# Side-chain swaps in a minibinder against a Vagococcus carniphilus protein

The binder covers a surface of strands and loops, with both hydrophobic and charged side chains, on a glycolipid-binding domain-containing protein from Vagococcus carniphilus. All structures and binding changes described here are computational predictions, not observations.

Target sequence: MKSIEFFNIETGAIEKGDLILSESLIIYNSTIQSGETFFEIGITINPDWSVNRFKITKNKAIILSGEKSDTFWFINQEPLITDESIDFIDISMTPFTNTLPINFMKESSSQKKTFPMLFLDVKKEQANICHQTYSFHTDFILYENMETNYSNQLTVDKNGIVVDYPNAFKRII

Starting binder: MPTEEEILKVFLKYGGEFAEEILKAIKEGKLDEFLEKYEKEAEKIYEKAQKGKPLSKKERRKFLAYVDYIDKFVLPELQ

Computed backbone of the complex, before any changes:
Amino acid sequence: MKSIEFFNIETGAIEKGDLILSESLIIYNSTIQSGETFFEIGITINPDWSVNRFKITKNKAIILSGEKSDTFWFINQEPLITDESIDFIDISMTPFTNTLPINFMKESSSQKKTFPMLFLDVKKEQANICHQTYSFHTDFILYENMETNYSNQLTVDKNGIVVDYPNAFKRII
Amino acid sequence: MPTEEEILKVFLKYGGEFAEEILKAIKEGKLDEFLEKYEKEAEKIYEKAQKGKPLSKKERRKFLAYVDYIDKFVLPELQ
């Protein structure tokens, strides 16, 4: 089990996370106290870094949950209607989920790839599909949102966990 | 050990007001005392943030400068 902490540069909030790695299962759990609001994040991840299940709570109430069944997702107990195969999520209040496609790419020796992503907007309590491109460079990973053209240059540790997400998050352990 | 100039450059990234304090400490031979005081201030900011209390822009910059200082100069020395 590895303890991970992130600092949100815009809000000053601290995310306290735990990452559990095993041969059959990867689990990430974290908490964030933001003012009087307490968030909990739970992600169950397959050994290939694809996501099996997630749950986000706000003050102990579930606001977003999902489970992948064979070829499709159930989001808040409703089927997600799409013709795309989605393996990864992006949770708006943590940089941890950037690790997922990054580690998948490392294991597949891919230098640049575009993914359909399940974007989980915690503030709006909504899930949407977006497309993100990750490009490996010598000293950073270029992240791009293909719908908005937002981009940023991320750095990660040897385990693919984000260290520096300029102007958004900083790992503090 | 990092040079005083290397330390100064890390803090300058987060605002010129930090440079004035560090330069004064360097000239007075008190950089270690300054860094120890800065660490205690960063710990208070961390505790405040853990409780979910809002941080000012100055507090966020001060905390980030200390995190970068630790990452560049302190953590590598402990390995």

The binder initially meets the target through helices 3 and 4 and the loop between them. Each design swaps binder residues in the baseline, the best sequence so far.

## Helices 3 and 4 across the target's strands

With p.Leu55Arg + p.Phe63Met + p.Asp68Asn + p.Asp71Glu, computed binding drops sharply. In the baseline, loop residue Leu55 lies against target Phe7 and Gly12. On helix 4, Phe63 touches target Phe7 and Ile172, and both aspartates form salt bridges with target Lys170. The variant cannot be placed reliably, and no single swap can be blamed.

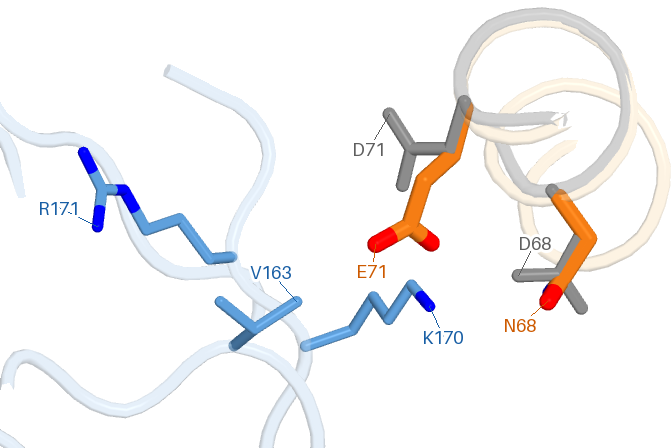
The p.Asp71Glu and p.Asp68Asn swaps are overlaid on the baseline pose near target Val163, Lys170 and Arg171, with old side chains gray, new ones orange and target residues blue. Throughout, dashed lines are the polar contacts of just the one model drawn; the text counts only contacts that most of the models share.

The helix 3 swap p.Gln50Tyr is expected to give a stronger binder and becomes the baseline. Both side chains rest against target Lys16, but the ring may offer the lysine's aliphatic stem a broader surface. Binder Arg60 also gains a hydrogen bond to the backbone of target Glu10.

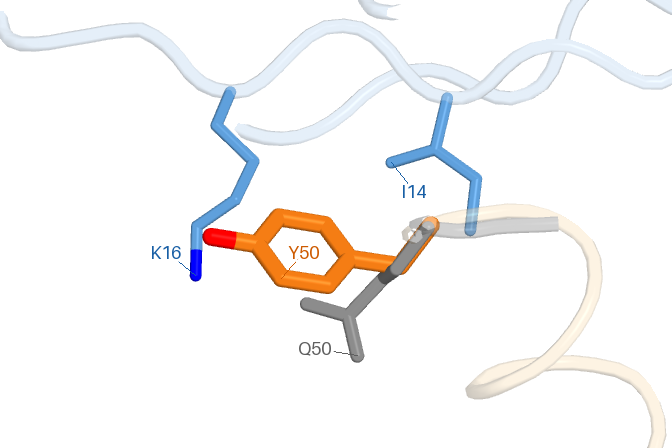
The p.Gln50Tyr swap is shown with target Ile14 and Lys16.

The design p.Tyr46Gln + p.Gly52Gln + p.Phe63Gln + p.Asp68Glu is far less likely to bind, by the model. Binder Tyr46 normally hydrogen-bonds to target Glu5 and touches Ile14 and Ile172, while Gly52 bonds backbone to backbone with target Gly35. No dependable pose emerges. Replacing two aromatic rings with polar amides is a plausible cause, though the swaps are not separated.

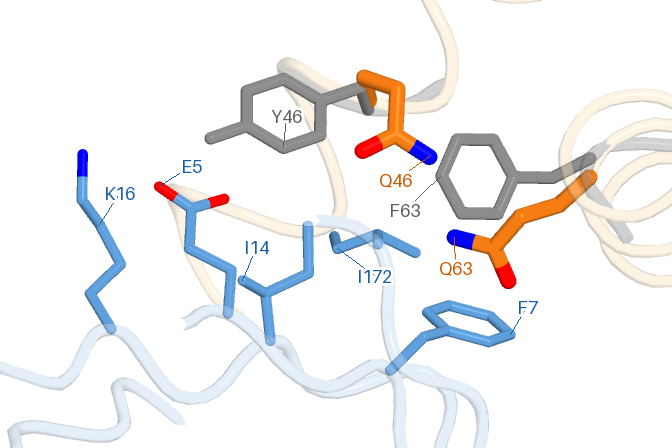
The p.Tyr46Gln and p.Phe63Gln swaps are overlaid on the baseline pose near target Glu5, Phe7, Ile14 and Ile172.

## Helix 4 and the target's Phe7 and Lys170

Computed binding is essentially unchanged by p.Arg60Ala. The arginine lies on target Phe7 and hydrogen-bonds to the backbone of Ile9 and Glu10, whereas alanine only grazes Phe7. Those bonds apparently add little, perhaps because ordering a long, flexible side chain has a cost. The baseline keeps Arg60.

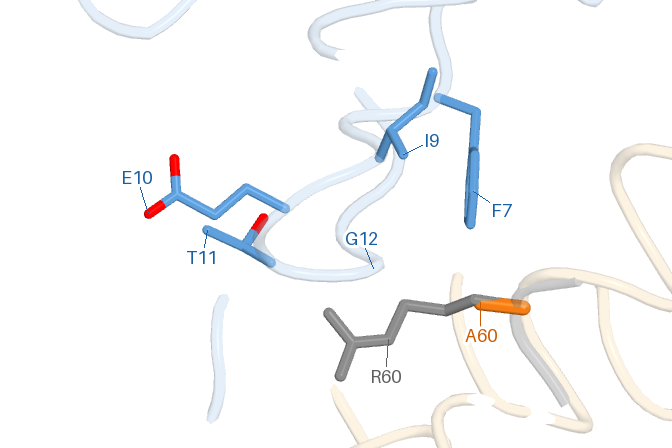
The p.Arg60Ala swap is shown with target Phe7, Ile9 and Glu10.

With p.Asp71Asn, computed binding goes up, and the swap is kept. The salt bridge to target Lys170 gives way to a hydrogen bond with the backbone of target Arg171. An amide can donate to a backbone carbonyl as a carboxylate cannot, which may explain the gain. Binder Leu78 also meets Arg171, although binder Lys13 now sits near the like-charged Lys170 and Arg60 leaves Phe7.

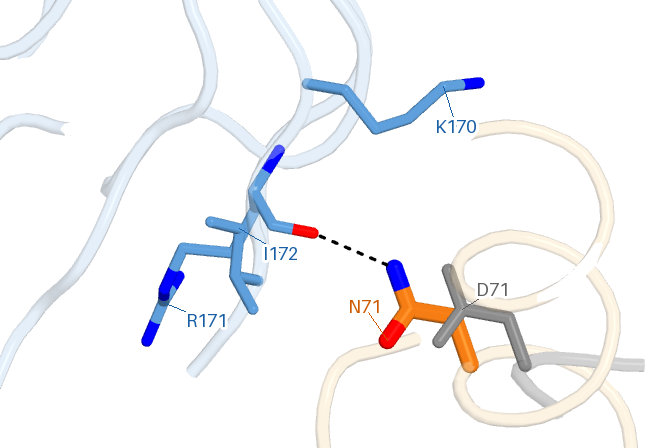
The p.Asp71Asn swap is shown with target Lys170, Arg171 and Ile172.

The p.Leu64Gly design is expected to be a weaker binder and is discarded. Leucine contacts target Phe7, Ile9 and Lys170, while glycine only brushes Phe7 and Lys170. Binder Tyr14 gains a hydrogen bond to Lys170, but lost packing and glycine's poor helix propensity probably outweigh it.

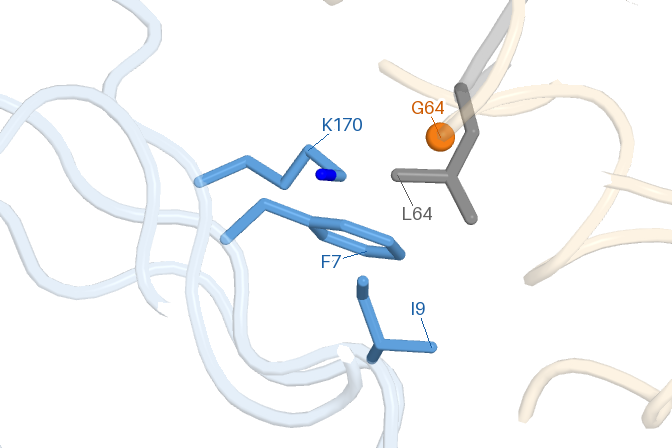
The p.Leu64Gly swap is shown with target Phe7, Ile9 and Lys170.

## Side chains facing the target's Ile14 and Ile172

The swap p.Ala49Val makes the binder much less likely to bind, by the model. Alanine on helix 3 sits against target Ile14, and the valine variant has no trustworthy pose. A branched side chain may not fit this baseline's packing.

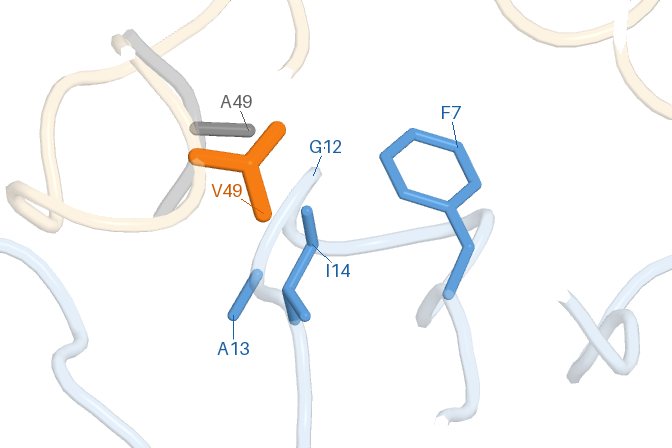
The p.Ala49Val swap is overlaid on the baseline pose near target Phe7, Gly12 and Ile14.

Computed binding falls steeply with p.Phe63Leu. Leucine still touches target Phe7 but no longer reaches Ile172, and binder Leu64 loses target Ile9. Hydrophobicity alone seems insufficient where a flat ring spans Phe7 and Ile172, so Phe63 stays.

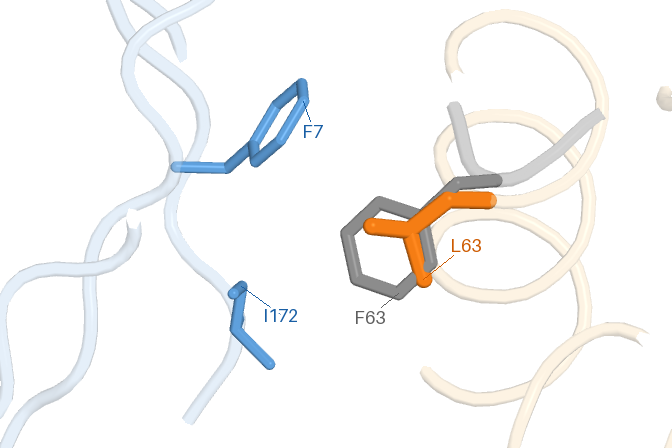
The p.Phe63Leu swap is shown with target Phe7 and Ile172.

## The binder's helices behind and along the interface

The pair p.Leu12Ala + p.Ala49Val is expected to give a far weaker binder. Binder Leu12, on helix 1, has no persistent target contact, and shortening it does not rescue the valine facing target Ile14. The pose is again uncertain, and the baseline stands.

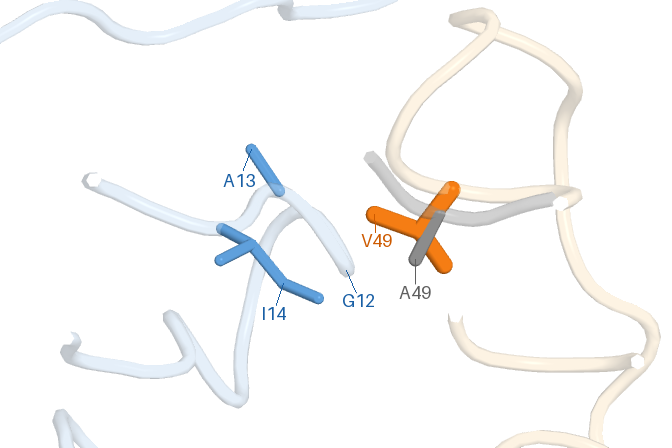
The p.Ala49Val swap is shown with target Gly12, Ala13 and Ile14.

With p.Phe34Ala, the binder is more likely to bind, by the model, and this becomes the baseline. Neither side chain at this helix 3 position steadily touches the target. Binder Tyr46 gains a hydrogen bond to target Lys16, and Asp68 settles against target Lys170. The effect is presumably indirect, perhaps a shift in how the helices pack.

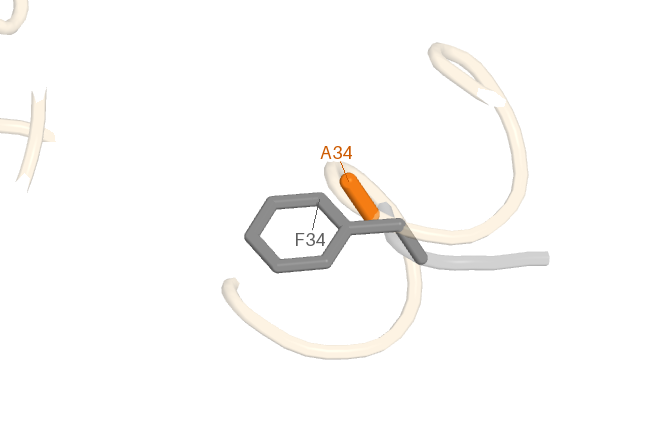
The p.Phe34Ala swap is shown, with no target residue close enough to draw.

For p.Leu12Ala + p.Glu39Lys + p.Ala49Val + p.Leu64Ala, computed binding goes up, and all four swaps are carried forward. Binder positions 12 and 39 make no lasting target contact. Val49 now reaches target Gln33 as well as Ile14. Ala64 retains only target Ile9, while binder Tyr14 lies along target Lys170 and hydrogen-bonds to it. Binder Gly52 and Arg60 lose their bonds to target Gly35 and Glu10, respectively.

Valine at position 49 is therefore acceptable in this setting, possibly because Ala34 or Ala64 lets the helices sit differently. No swap can be credited alone.

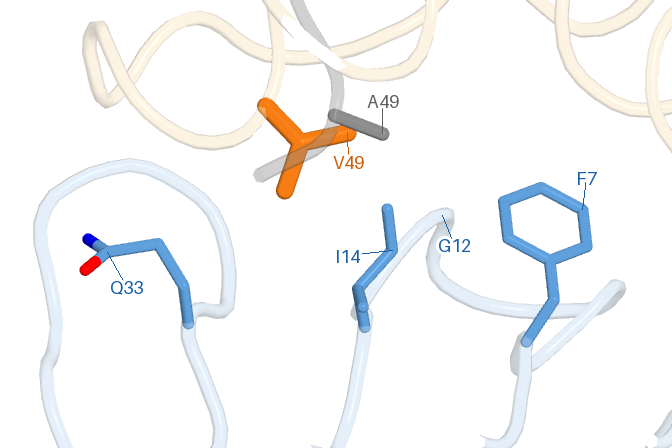
The p.Ala49Val swap is shown with target Ile14 and Gln33.

## The aromatic contacts and their surroundings

The design p.Arg60Lys + p.Phe63Val is much less likely to bind, by the model, and is dropped. In the baseline, Arg60 covers target Phe7 and the Glu10–Gly12 stretch, while Phe63 spans target Phe7 and Ile172. The variant finds no reliable pose. Since alanine was tolerated at position 60, the lost ring is the likelier cause.

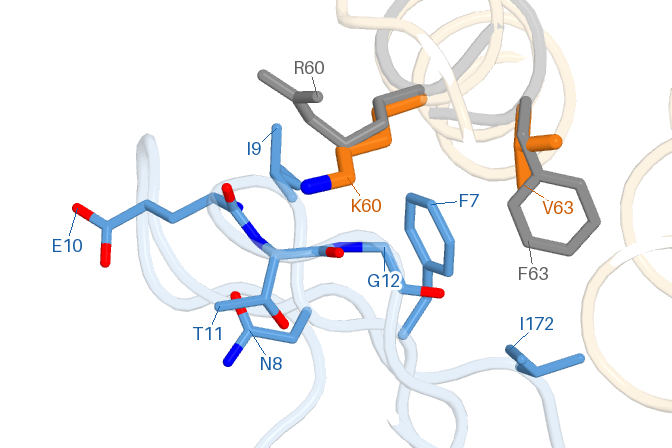
The p.Arg60Lys and p.Phe63Val swaps are overlaid on the baseline pose near target Phe7, Ile9, Glu10 and Ile172.

Together, p.Tyr50Met + p.Glu77Gln are expected to give a stronger binder and form the new baseline. Tyr50 touches target Ile14, Lys16 and Gln33, whereas methionine keeps only Ile14. Gln77, in the terminal loop, skims target Asp157 and nearby residues, where glutamate made no steady contact. Removing a negative charge near that aspartate may help, but the contacts do not clearly explain the gain.

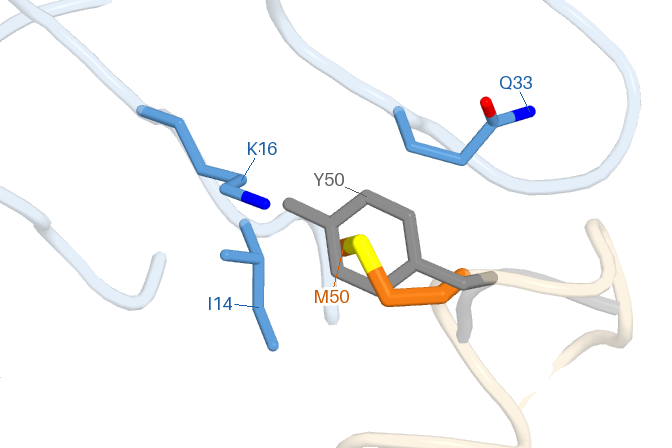
The p.Tyr50Met swap is shown with target Ile14, Lys16 and Gln33.

Computed binding goes down with p.Tyr46Val, which is not kept. Valine preserves the contact with target Ile14 but cannot hydrogen-bond to target Glu5, the probable reason for the decline. Binder Met50 picks up target Lys16 and Gln33, while Val49 loses Gln33.

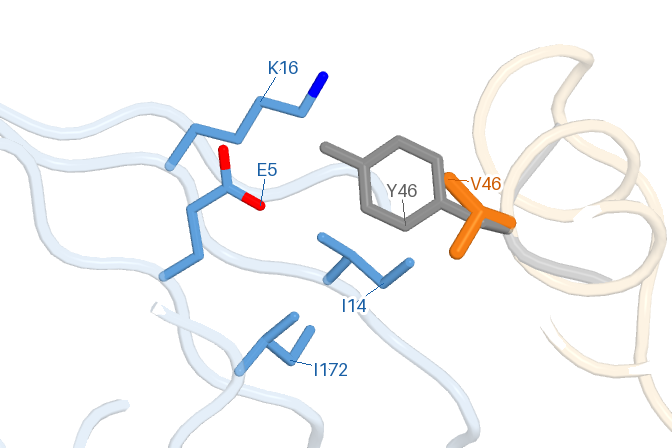
The p.Tyr46Val swap is shown with target Glu5, Ile14 and Lys16.

The p.Phe63Tyr design is about as likely to bind as the baseline, by the model. Tyrosine spans target Phe7 and Ile172 just as phenylalanine does, suggesting that the ring matters and the hydroxyl adds little. Phe63 is retained.

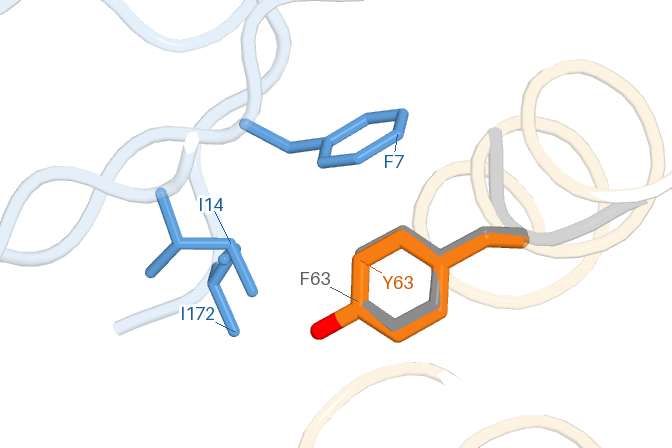
The p.Phe63Tyr swap is shown with target Phe7, Ile14 and Ile172.

## The interface as a whole

The best design carries p.Leu12Ala + p.Phe34Ala + p.Glu39Lys + p.Ala49Val + p.Gln50Met + p.Leu64Ala + p.Asp71Asn + p.Glu77Gln. It is expected to be a much stronger binder than the starting sequence, and its interface is modelled with confidence.

Final binder: MPTEEEILKVFAKYGGEFAEEILKAIKEGKLDEALEKYKKEAEKIYEKVMKGKPLSKKERRKFAAYVDYINKFVLPQLQ

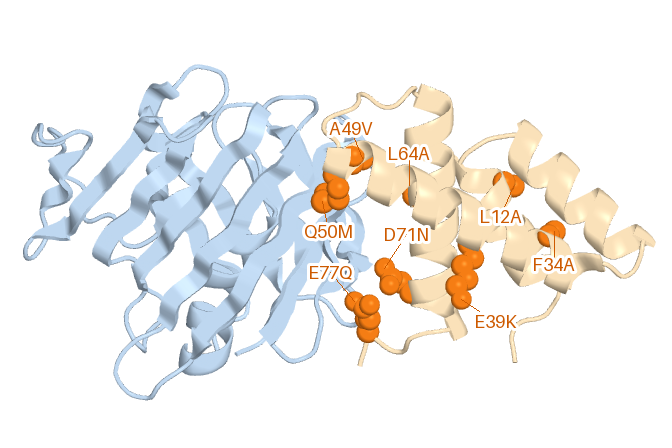
The final complex is shown with the target pale blue, the binder pale orange and side chains that differ from the start as orange spheres.

The predictions favor an aromatic ring at binder position 63 across target Phe7 and Ile172, and tyrosine at 46 to cover target Ile14 and bond to Glu5. At 71, they prefer a neutral amide bonding to the target's Arg171 backbone over the original salt bridge. Nonpolar side chains at 49 and 50 cover target Ile14, although valine at 49 suits only some backgrounds. Away from the interface, alanine is favored over phenylalanine at 34, while Arg60 appears dispensable despite its contacts. The predictions argue against a nonaromatic residue at 63, glycine at 64, and a side chain at 46 that cannot bond to target Glu5.